Mutating an antibody Fv against a bacterial cupin

The starting design was an antibody Fv modelled against a bacterial cupin, where it sat mostly on loops and a helical segment.

Target: MGRTHQPGQSEFKATLPENIDWKPFPAFPSSVRLAVVVGQPAEAAPYVIRVKVPSGVKLMPHSHPEDRVYTVISGIFYIGLGDQFDGGKLQAYPPGSVIVLPGDTSHFHWAKSGEYVTQVTAIGPLGLEYLDPNDDPRNRGDHRGDRD

Starting Fv: VH: EVQLQQSGPELVQPGASVKISCKTSGYFVQFLFIHWVKQSHGKSLEWIGGILMYNGKTSYKQSFKDKATLTVDKSSSTAYMELNSLTSEDSAVYYCATYGFAYWGQGTLVTVSA VL: DILLTQSPAILSVSPGERVSFSCRASQSIDYYLHWFQQRINGSPRLLIEYADILVSGIPSRFSGSGSGTDFTLTINSVESEDIADYYCQQVKKLPTTFGSGTKLEIK

Backbone model:
């Protein structure tokens, strides 16, 4: 009877930076890249992802149901708390910073000092809901009724 | 790369129902929002509604709310649209699309014969 | 619903010519406008998102401009493969709506 491991953690595995598999993510602007490093974010199990946000890109106010831990890999990570985008509320975090973001906390980002890359460690399922449906790249249709 | 594969053409009688499928493949398919779009013969596109793959939450254009029913099968990463009480005005090509209309299925021709 | 008016309905041009497609919204949609190409028997193909952002993989001869109510799609040197219908779509306000299209013909 062997030990039960979390999904994606049953074997020794290393992913070198050059082998990170960057792809567009439906819930982000088309220029943003997301890579799954460990696990399956859609499952109720541990996951590790990386998010690359190009210079100047904003991620409008949104929340996640799951608790998240961010590690800044490169660039300056800006995050602000609240339901409305407000550049004056952004706090800047350099590479190596670790940020705990509790689930259901409304927040926003802006790559105002160039491209940044973060790593997110969390327990899935990954969820993402925008406060204003019109800010949701997925919803180029009729999700706005929730905010009227 | 994300791909959308739709079910084949349908020839149906007035008053019947039809169910069209849109099978998704590629990365992040569980996080997709699947739009459905109608294109009547040689005319413009009309948005019907859409559905989130992972939880089945739907959004409908008001004029289609009693005509179309959107569902998903998460395990097969497939979205469905059922059209009820078909009339000749429902004859059209129906598309699914995702990633903010960046990827489109090949379309499904529905013909309602008198 | 926001009405999108495309003009003209048909453009007929020679290969290598510059062509522009017009889309006018019934109210301001800021920059929330997309452009699509649809070849005969084909699916719509997204060319330009958010008025002026060229989609990855689309030839650089395509460009978009405008904001508010008046938008333009431009092909700076038309090629025979560009024969298609062209549609604009607004994504500012529910329900999302499409223009009636402009047909591009090559002489």
């Amino acid at each position: 009877m062997g030990r039960t491991h979390q999904p994606g953690q049953s074997e020794f595995k290393a992913t070198l930076p050059e082998n990170i598999d960057w792809k567009p993510f439906p819930a982000f602007p088309s220029s943003v890249r997301l890579a799954v490093v460990v696990g399956q974010p859609a499952e109720a199990a541990p996951y590790v992802i990386r998010v690359k946000v190009p210079s100047g890109v904003k991620l409008m106010p949104h929340s996640h149901p799951e608790d998240r831990v961010y590690t800044v890999i490169s660039g300056i990570f800006y995050i602000g708390l609240g339901d409305q985008f407000d550049g004056g509320k952004l706090q800047a975090y350099p590479p190596g910073s670790v940020i705990v973001l509790p689930g259901d906390t409304s927040h926003f980002h802006w790559a105002k000092s160039g491209e940044y890359v973060t790593q997110v460690t969390a327990i899935g399922p990954l969820g993402l809901e925008y406060l204003d449906p019109n800010d949701d790249p997925r919803n180029r249709g009729d999700h706005r009724g929730d905010r009227d | 790369e994300v791909q959308l594969q739709q079910s084949g053409p349908e020839l149906v009688q007035p008053g019947a129902s039809v169910k069209i499928s849109c099978k998704t493949s590629g990365y992040f398919v569980q996080f997709l929002f699947i739009h459905w779009v109608k294109q009547s013969h040689g005319k413009s596109l009309e948005w019907i509604g859409g559905i989130l793959m992972y939880n089945g939450k739907t959004s409908y254009k008001q004029s289609f709310k009693d005509k179309a029913t959107l569902t998903v099968d998460k395990s097969s990463s497939t979205a469905y649209m059922e059209l009820n009480s078909l009339t000749s005005e429902d004859s059209a090509v129906y598309y699914c699309a995702t990633y903010g209309f960046a990827y489109w299925g090949q379309g499904t021709l529905v013909t309602v014969s008198a | 619903d926001i009405l999108l008016t495309q003009s003209p309905a048909i453009l007929s041009v020679s290969p290598g010519e510059r062509v522009s497609f017009s889309c006018r919204a019934s109210q301001s949609i800021d920059y929330y406008l997309h452009w699509f190409q649809q070849r005969i028997n084909g699916s719509p193909r997204l060319l330009i998102e958010y008025a002026d952002i060229l989609v990855s993989g689309i030839p650089s001869r395509f460009s978009g401009s405008g904001s508010g109510t008046d938008f333009t799609l431009t092909i700076n040197s038309v090629e025979s493969e560009d024969i298609a219908d062209y549609y604009c779509q607004q994504v500012k306000k529910l329900p999302t709506t499409f223009g009636s299209g402009t047909k591009l013909e090559i002489k």

Binder residues carry the prefix H: (heavy) or L: (light) and are numbered sequentially along each chain; unprefixed residues belong to the target. In CDR-H1, H:F28 and H:F31 covered a largely hydrophobic patch around F25 and P26, joined by H:Y99 of CDR-H3. H:F33, H:H35 and H:L52 met R138, while L:H34, L:Y50 and L:V91 engaged R140. All structures and outcomes were computed, with a predicted interface score standing in for any assay. Each round was compared with the parent sequence, the best design up to that point.

1. H:F28M + L:T96W decreased predicted affinity. Phenylalanine had spanned K23 through P26, L34 and V36, whereas methionine reached only F25 and L34. The tryptophan in CDR-L3 added contacts with N139 and R140, which apparently did not offset the losses. The parent sequence stayed.

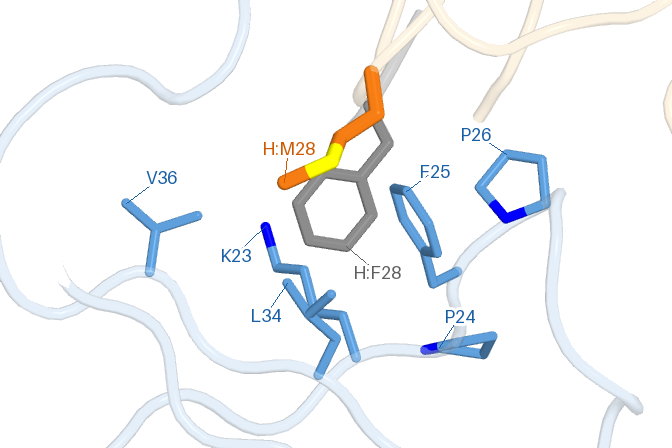
H:F28M is shown beside K23–P26, L34 and V36, with the old side chain gray, the new one orange and target residues blue. Here and below, any dashes link polar atoms that lie close in one sampled model; the text follows the consensus of the predictions, so the two can differ.

2. H:F28E + L:L94Y was predicted to impair binding severely and was discarded. The Fv could not be placed reliably, leaving no contacts to interpret. A carboxylate would plausibly suit the hydrophobic patch poorly, but the CDR-L3 mutation may have contributed.

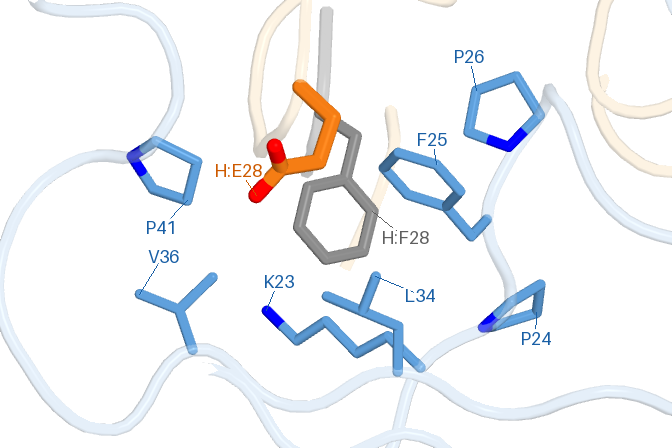
H:F28E is shown with K23–P26, L34, V36 and P41.

3. H:Y99F increased predicted affinity and entered the parent sequence. Removing the hydroxyl cost a hydrogen bond to the P24 backbone, and H:Y54 lost its bond to E129. However, the ring now touched F25 as well as P24 and P26, suggesting that nonpolar fit mattered more here.

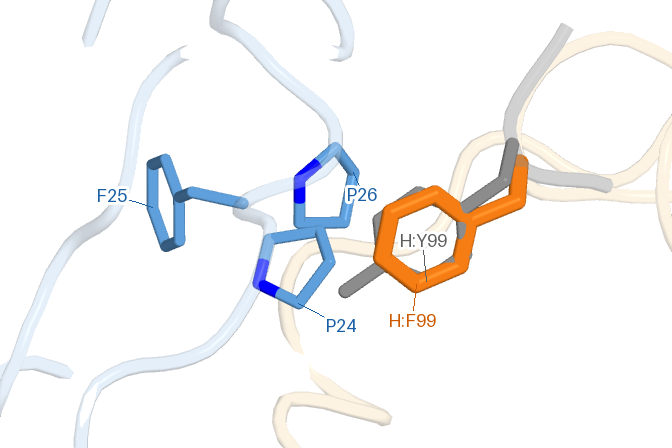
H:Y99F is shown beside P24, F25 and P26.

4. H:F99V was far inferior by the score and was dropped. Valine made no lasting contact with the target, probably because it was too short to reach P24–P26. Light-chain contacts with H143 and N139 also disappeared.

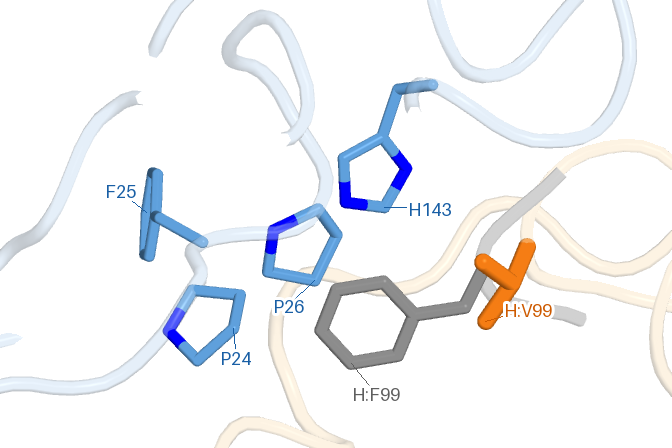
H:F99V is shown with P24–P26 and H143.

5. With H:F28L + L:Y31E, predicted affinity fell sharply, and the parent sequence stood. The original rings had rested against the F25 patch and, from CDR-L1, against R147. No dependable model of the mutant complex emerged, so the damage could not be assigned to either replacement.

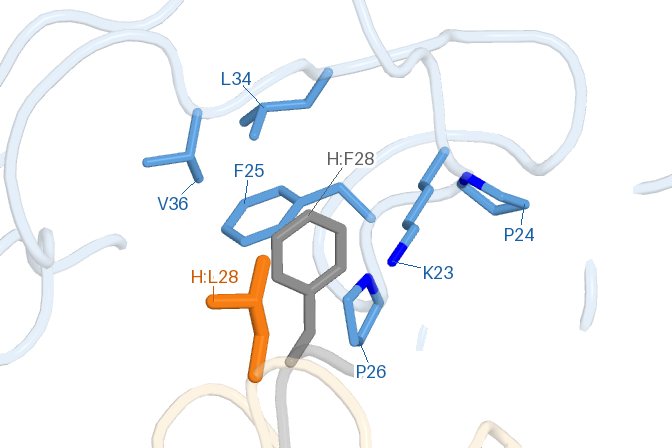
H:F28L is shown beside K23–P26, L34 and V36.

6. H:F99Y + L:Y31D was predicted to be harmful and was rejected. Aspartate formed a salt bridge with R147 in place of the tyrosine's packing, but the restored H:Y99 touched only P26. Reversing round 3 probably accounted for at least part of the decline.

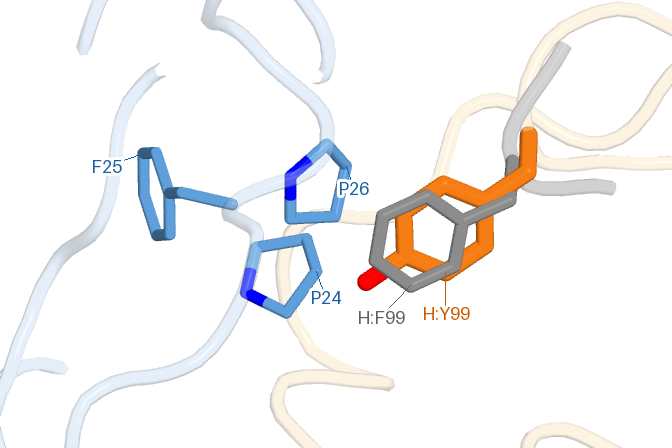
H:F99Y is shown with P24, F25 and P26.

7. H:F33I was predicted to stabilize the complex and was carried forward. Isoleucine still lay against R138. New hydrogen bonds joined the H:F31 backbone to R138 and L:H34 to the R140 backbone, although H:L52 loosened from R138 and L:Y32 from H143. The smaller hydrophobic side chain may have let R138 settle against CDR-H1.

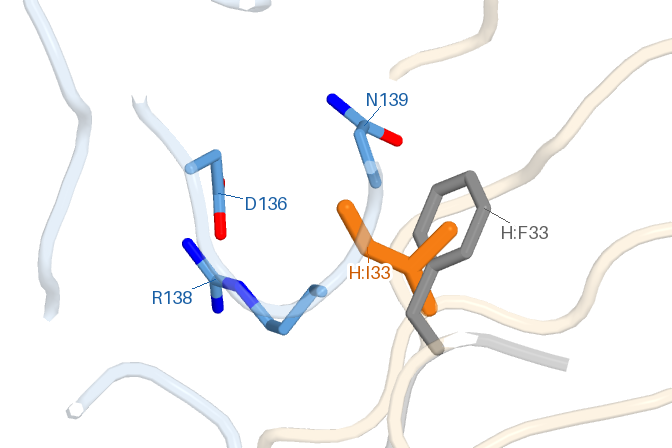
H:F33I is shown beside D136, R138 and N139.

8. H:L52E + H:G100D greatly decreased predicted affinity, so neither was kept. Both original residues had only grazed the region around R138. The glutamate in CDR-H2 sat near the similarly charged D136, and the aspartate in CDR-H3 found no stable partner. The Fv shifted, separating H:F31 from P41 and A42 and breaking the bond from H:H35 to R138. Charge repulsion was one plausible cause.

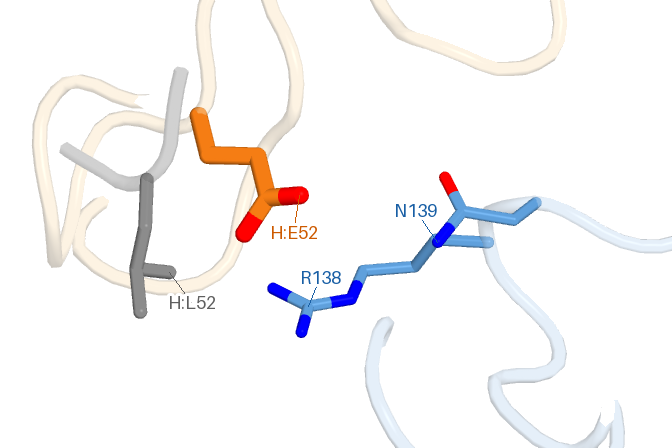
H:L52E is shown with R138 and N139.

9. H:L32I + L:K93S was predicted to be harmless but offered no gain, and the parent sequence remained. Isoleucine preserved the nonpolar contact with P26, while serine in CDR-L3, like lysine before it, merely brushed N134.

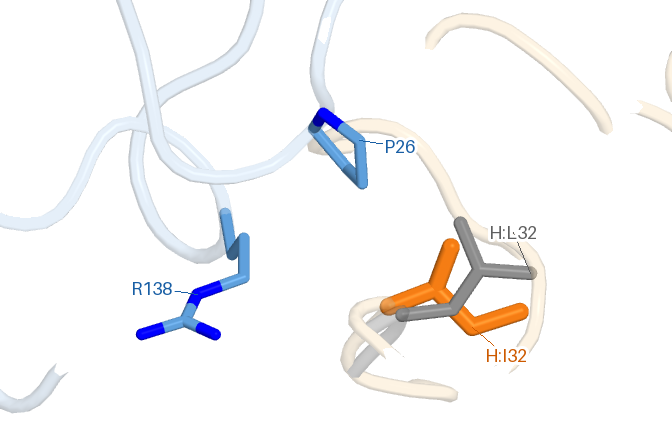
H:L32I is shown beside P26 and R138.

10. H:I33N was inferior by the score and was set aside. Asparagine stayed against R138 and added a hydrogen bond to N139, but the bond between the H:F31 backbone and R138 vanished. The new polar contact seemed a poor trade for the arrangement that isoleucine supported.

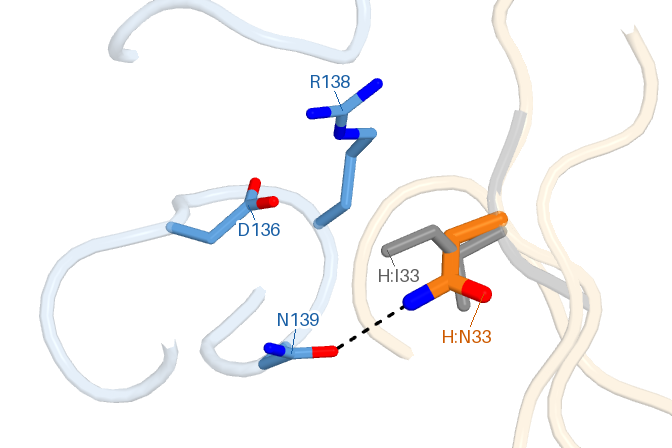
H:I33N is shown with D136, R138 and N139.

11. H:I33Q was predicted to destabilize the complex strongly, so isoleucine stayed. The longer amide likewise bonded to N139, and H:F31 again lost its bond to R138. The contacts did not explain why glutamine fared worse than asparagine.

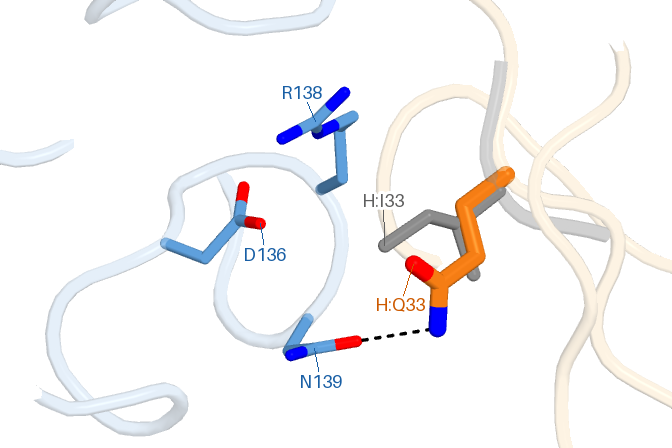
H:I33Q is shown beside D136, R138 and N139.

12. For H:I33Y + L:K92S, predicted affinity decreased steeply, and both were dropped. Tyrosine kept contact with R138, but the H:F31 bond to that arginine was absent, as with every alternative to isoleucine. In CDR-L3, serine lacked the backbone hydrogen bond that L:K92 had made to R140. Either loss could have mattered.

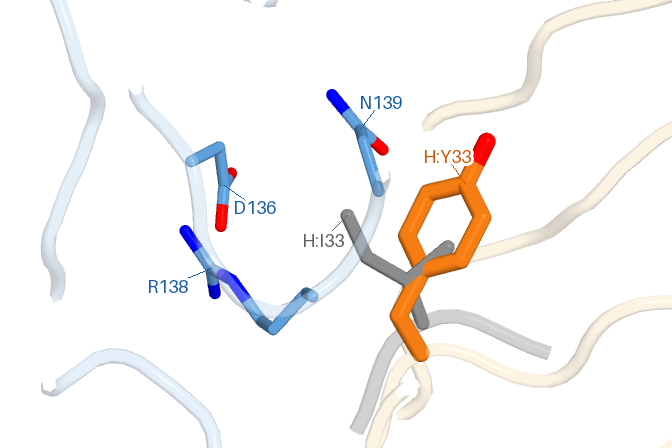
H:I33Y is shown with D136, R138 and N139.

13. L:D52T + L:K93L left predicted affinity essentially unchanged and was not adopted. Threonine gave up the CDR-L2 salt bridge to R147, while leucine lay more fully against N134 than lysine had. The effects may have cancelled, or both may have been small.

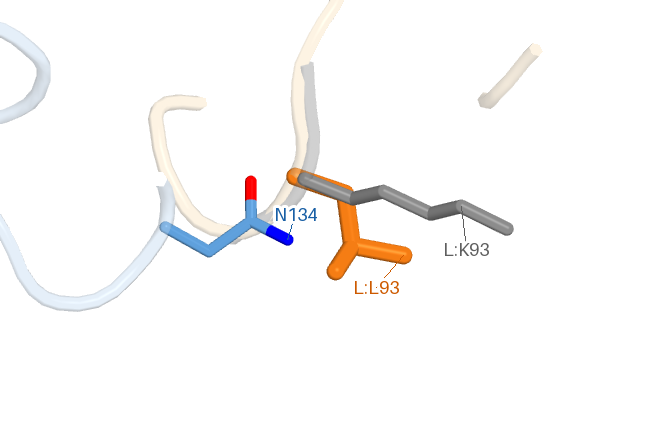
L:K93L is shown beside N134.

14. L:L94G was predicted to impair binding, and leucine was retained. The backbone hydrogen bond to N134 survived, but the side-chain contact with N139 was gone. That packing probably helped, and glycine may also have made CDR-L3 more flexible.

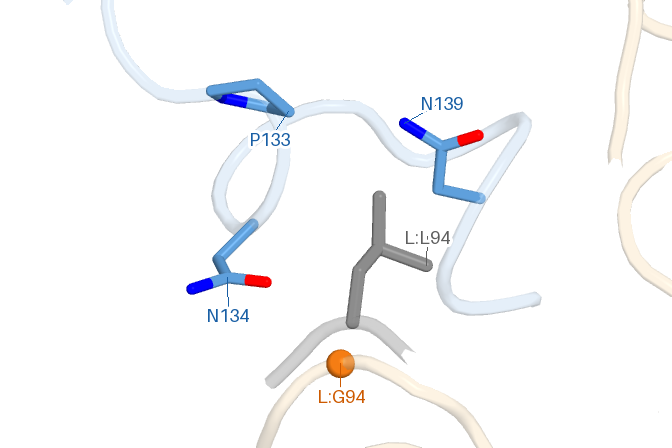
L:L94G is shown with P133, N134 and N139.

15. H:H35T lowered predicted affinity and was rejected. Histidine had hydrogen-bonded to the R138 backbone and leaned on N139. Threonine did neither, presumably because its hydroxyl could not reach as far as the imidazole ring.

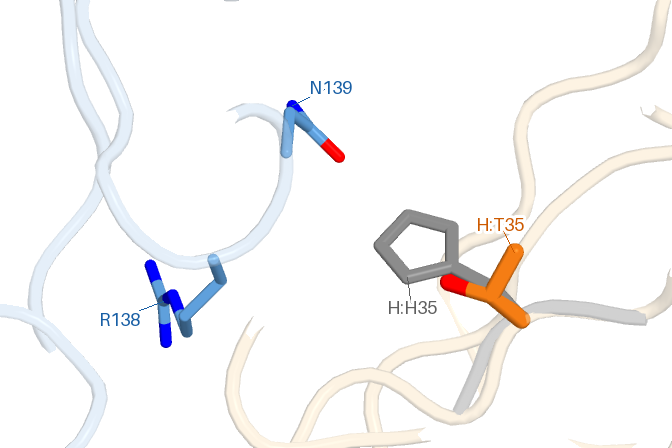
H:H35T is shown beside R138 and N139.

16. H:F99I was about equal by the score, so the parent sequence kept phenylalanine. Isoleucine touched only P26, releasing P24 and F25, while H:F31 also came against P26. Its extra carbon may explain why it fared better than valine, although the parent sequence had changed since round 4.

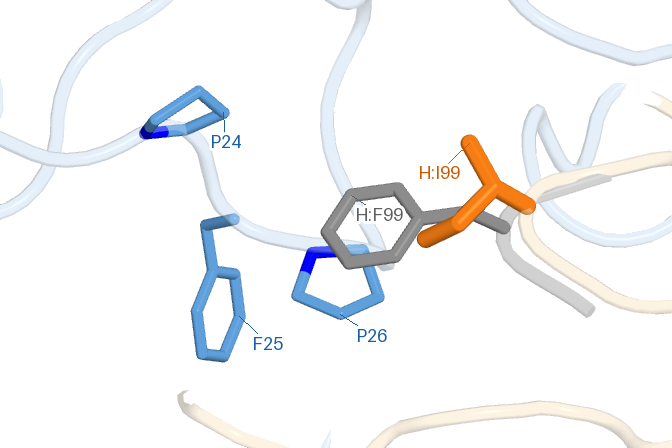
H:F99I is shown with P24, F25 and P26.

17. H:F99W + H:F101W was predicted to improve binding, and both CDR-H3 mutations were kept. H:W99 maintained the contacts with P24–P26. Where H:F101 had only skimmed N139 and G141, tryptophan hydrogen-bonded to the N139 backbone, presumably through its indole NH. L:Y31 and L:Y32 also gained hydrogen bonds to D148. Neither tryptophan was tested alone, so the gain belonged to the pair.

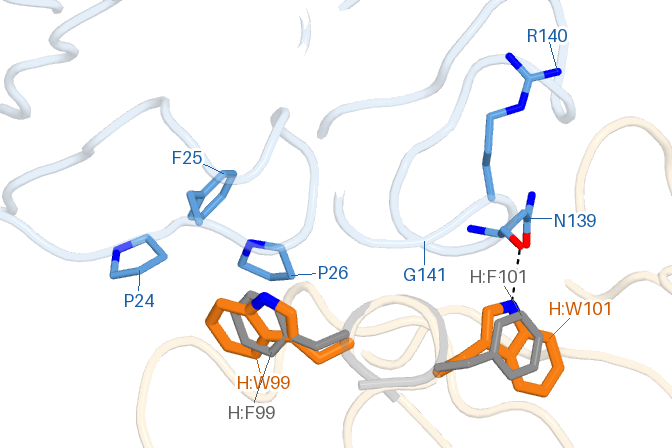
H:F99W + H:F101W is shown beside P24–P26 and N139–G141.

The best design came from round 17 and differed from the start by H:F33I + H:Y99W + H:F101W. It was far superior to the starting Fv by the score, and its interface was predicted with confidence.

Final Fv: VH: EVQLQQSGPELVQPGASVKISCKTSGYFVQFLIIHWVKQSHGKSLEWIGGILMYNGKTSYKQSFKDKATLTVDKSSSTAYMELNSLTSEDSAVYYCATWGWAYWGQGTLVTVSA VL: DILLTQSPAILSVSPGERVSFSCRASQSIDYYLHWFQQRINGSPRLLIEYADILVSGIPSRFSGSGSGTDFTLTINSVESEDIADYYCQQVKKLPTTFGSGTKLEIK

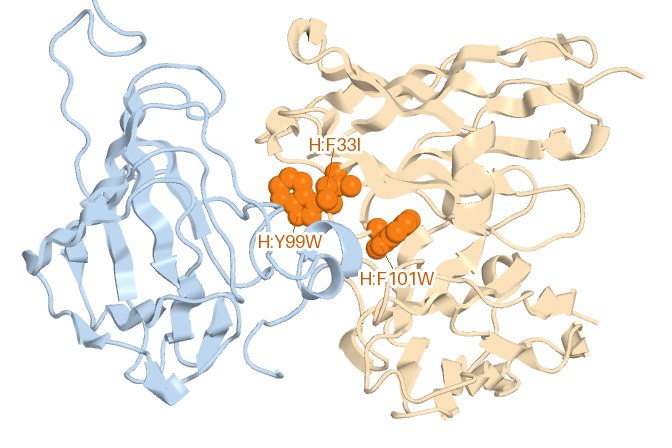
The final complex is shown with the target pale blue, the binder pale orange and side chains that differ from the start as orange spheres.

The predictions favored a binder that covered the hydrophobic patch around F25 and P26 while hydrogen-bonding to the R138–R140 segment. On the patch, this meant phenylalanines at H:28 and H:31, leucine or isoleucine at H:32, and a sizeable hydrophobic residue at H:99. Phenylalanine and isoleucine both served there, as did tryptophan when paired with H:W101. Along the polar segment, the favored residues were isoleucine at H:33, histidine at H:35 and leucine at L:94, with H:W101 reaching the N139 backbone and the light chain surrounding R140.

The predictions argued against amide side chains or aromatic rings at H:33, valine at H:99, and shortening H:H35 or L:L94. Replacing H:F28 or placing an acid near D136 also looked unfavorable, though that evidence came only from paired mutations. An added hydrogen bond or salt bridge did not ensure higher predicted affinity when existing contacts were lost along with it.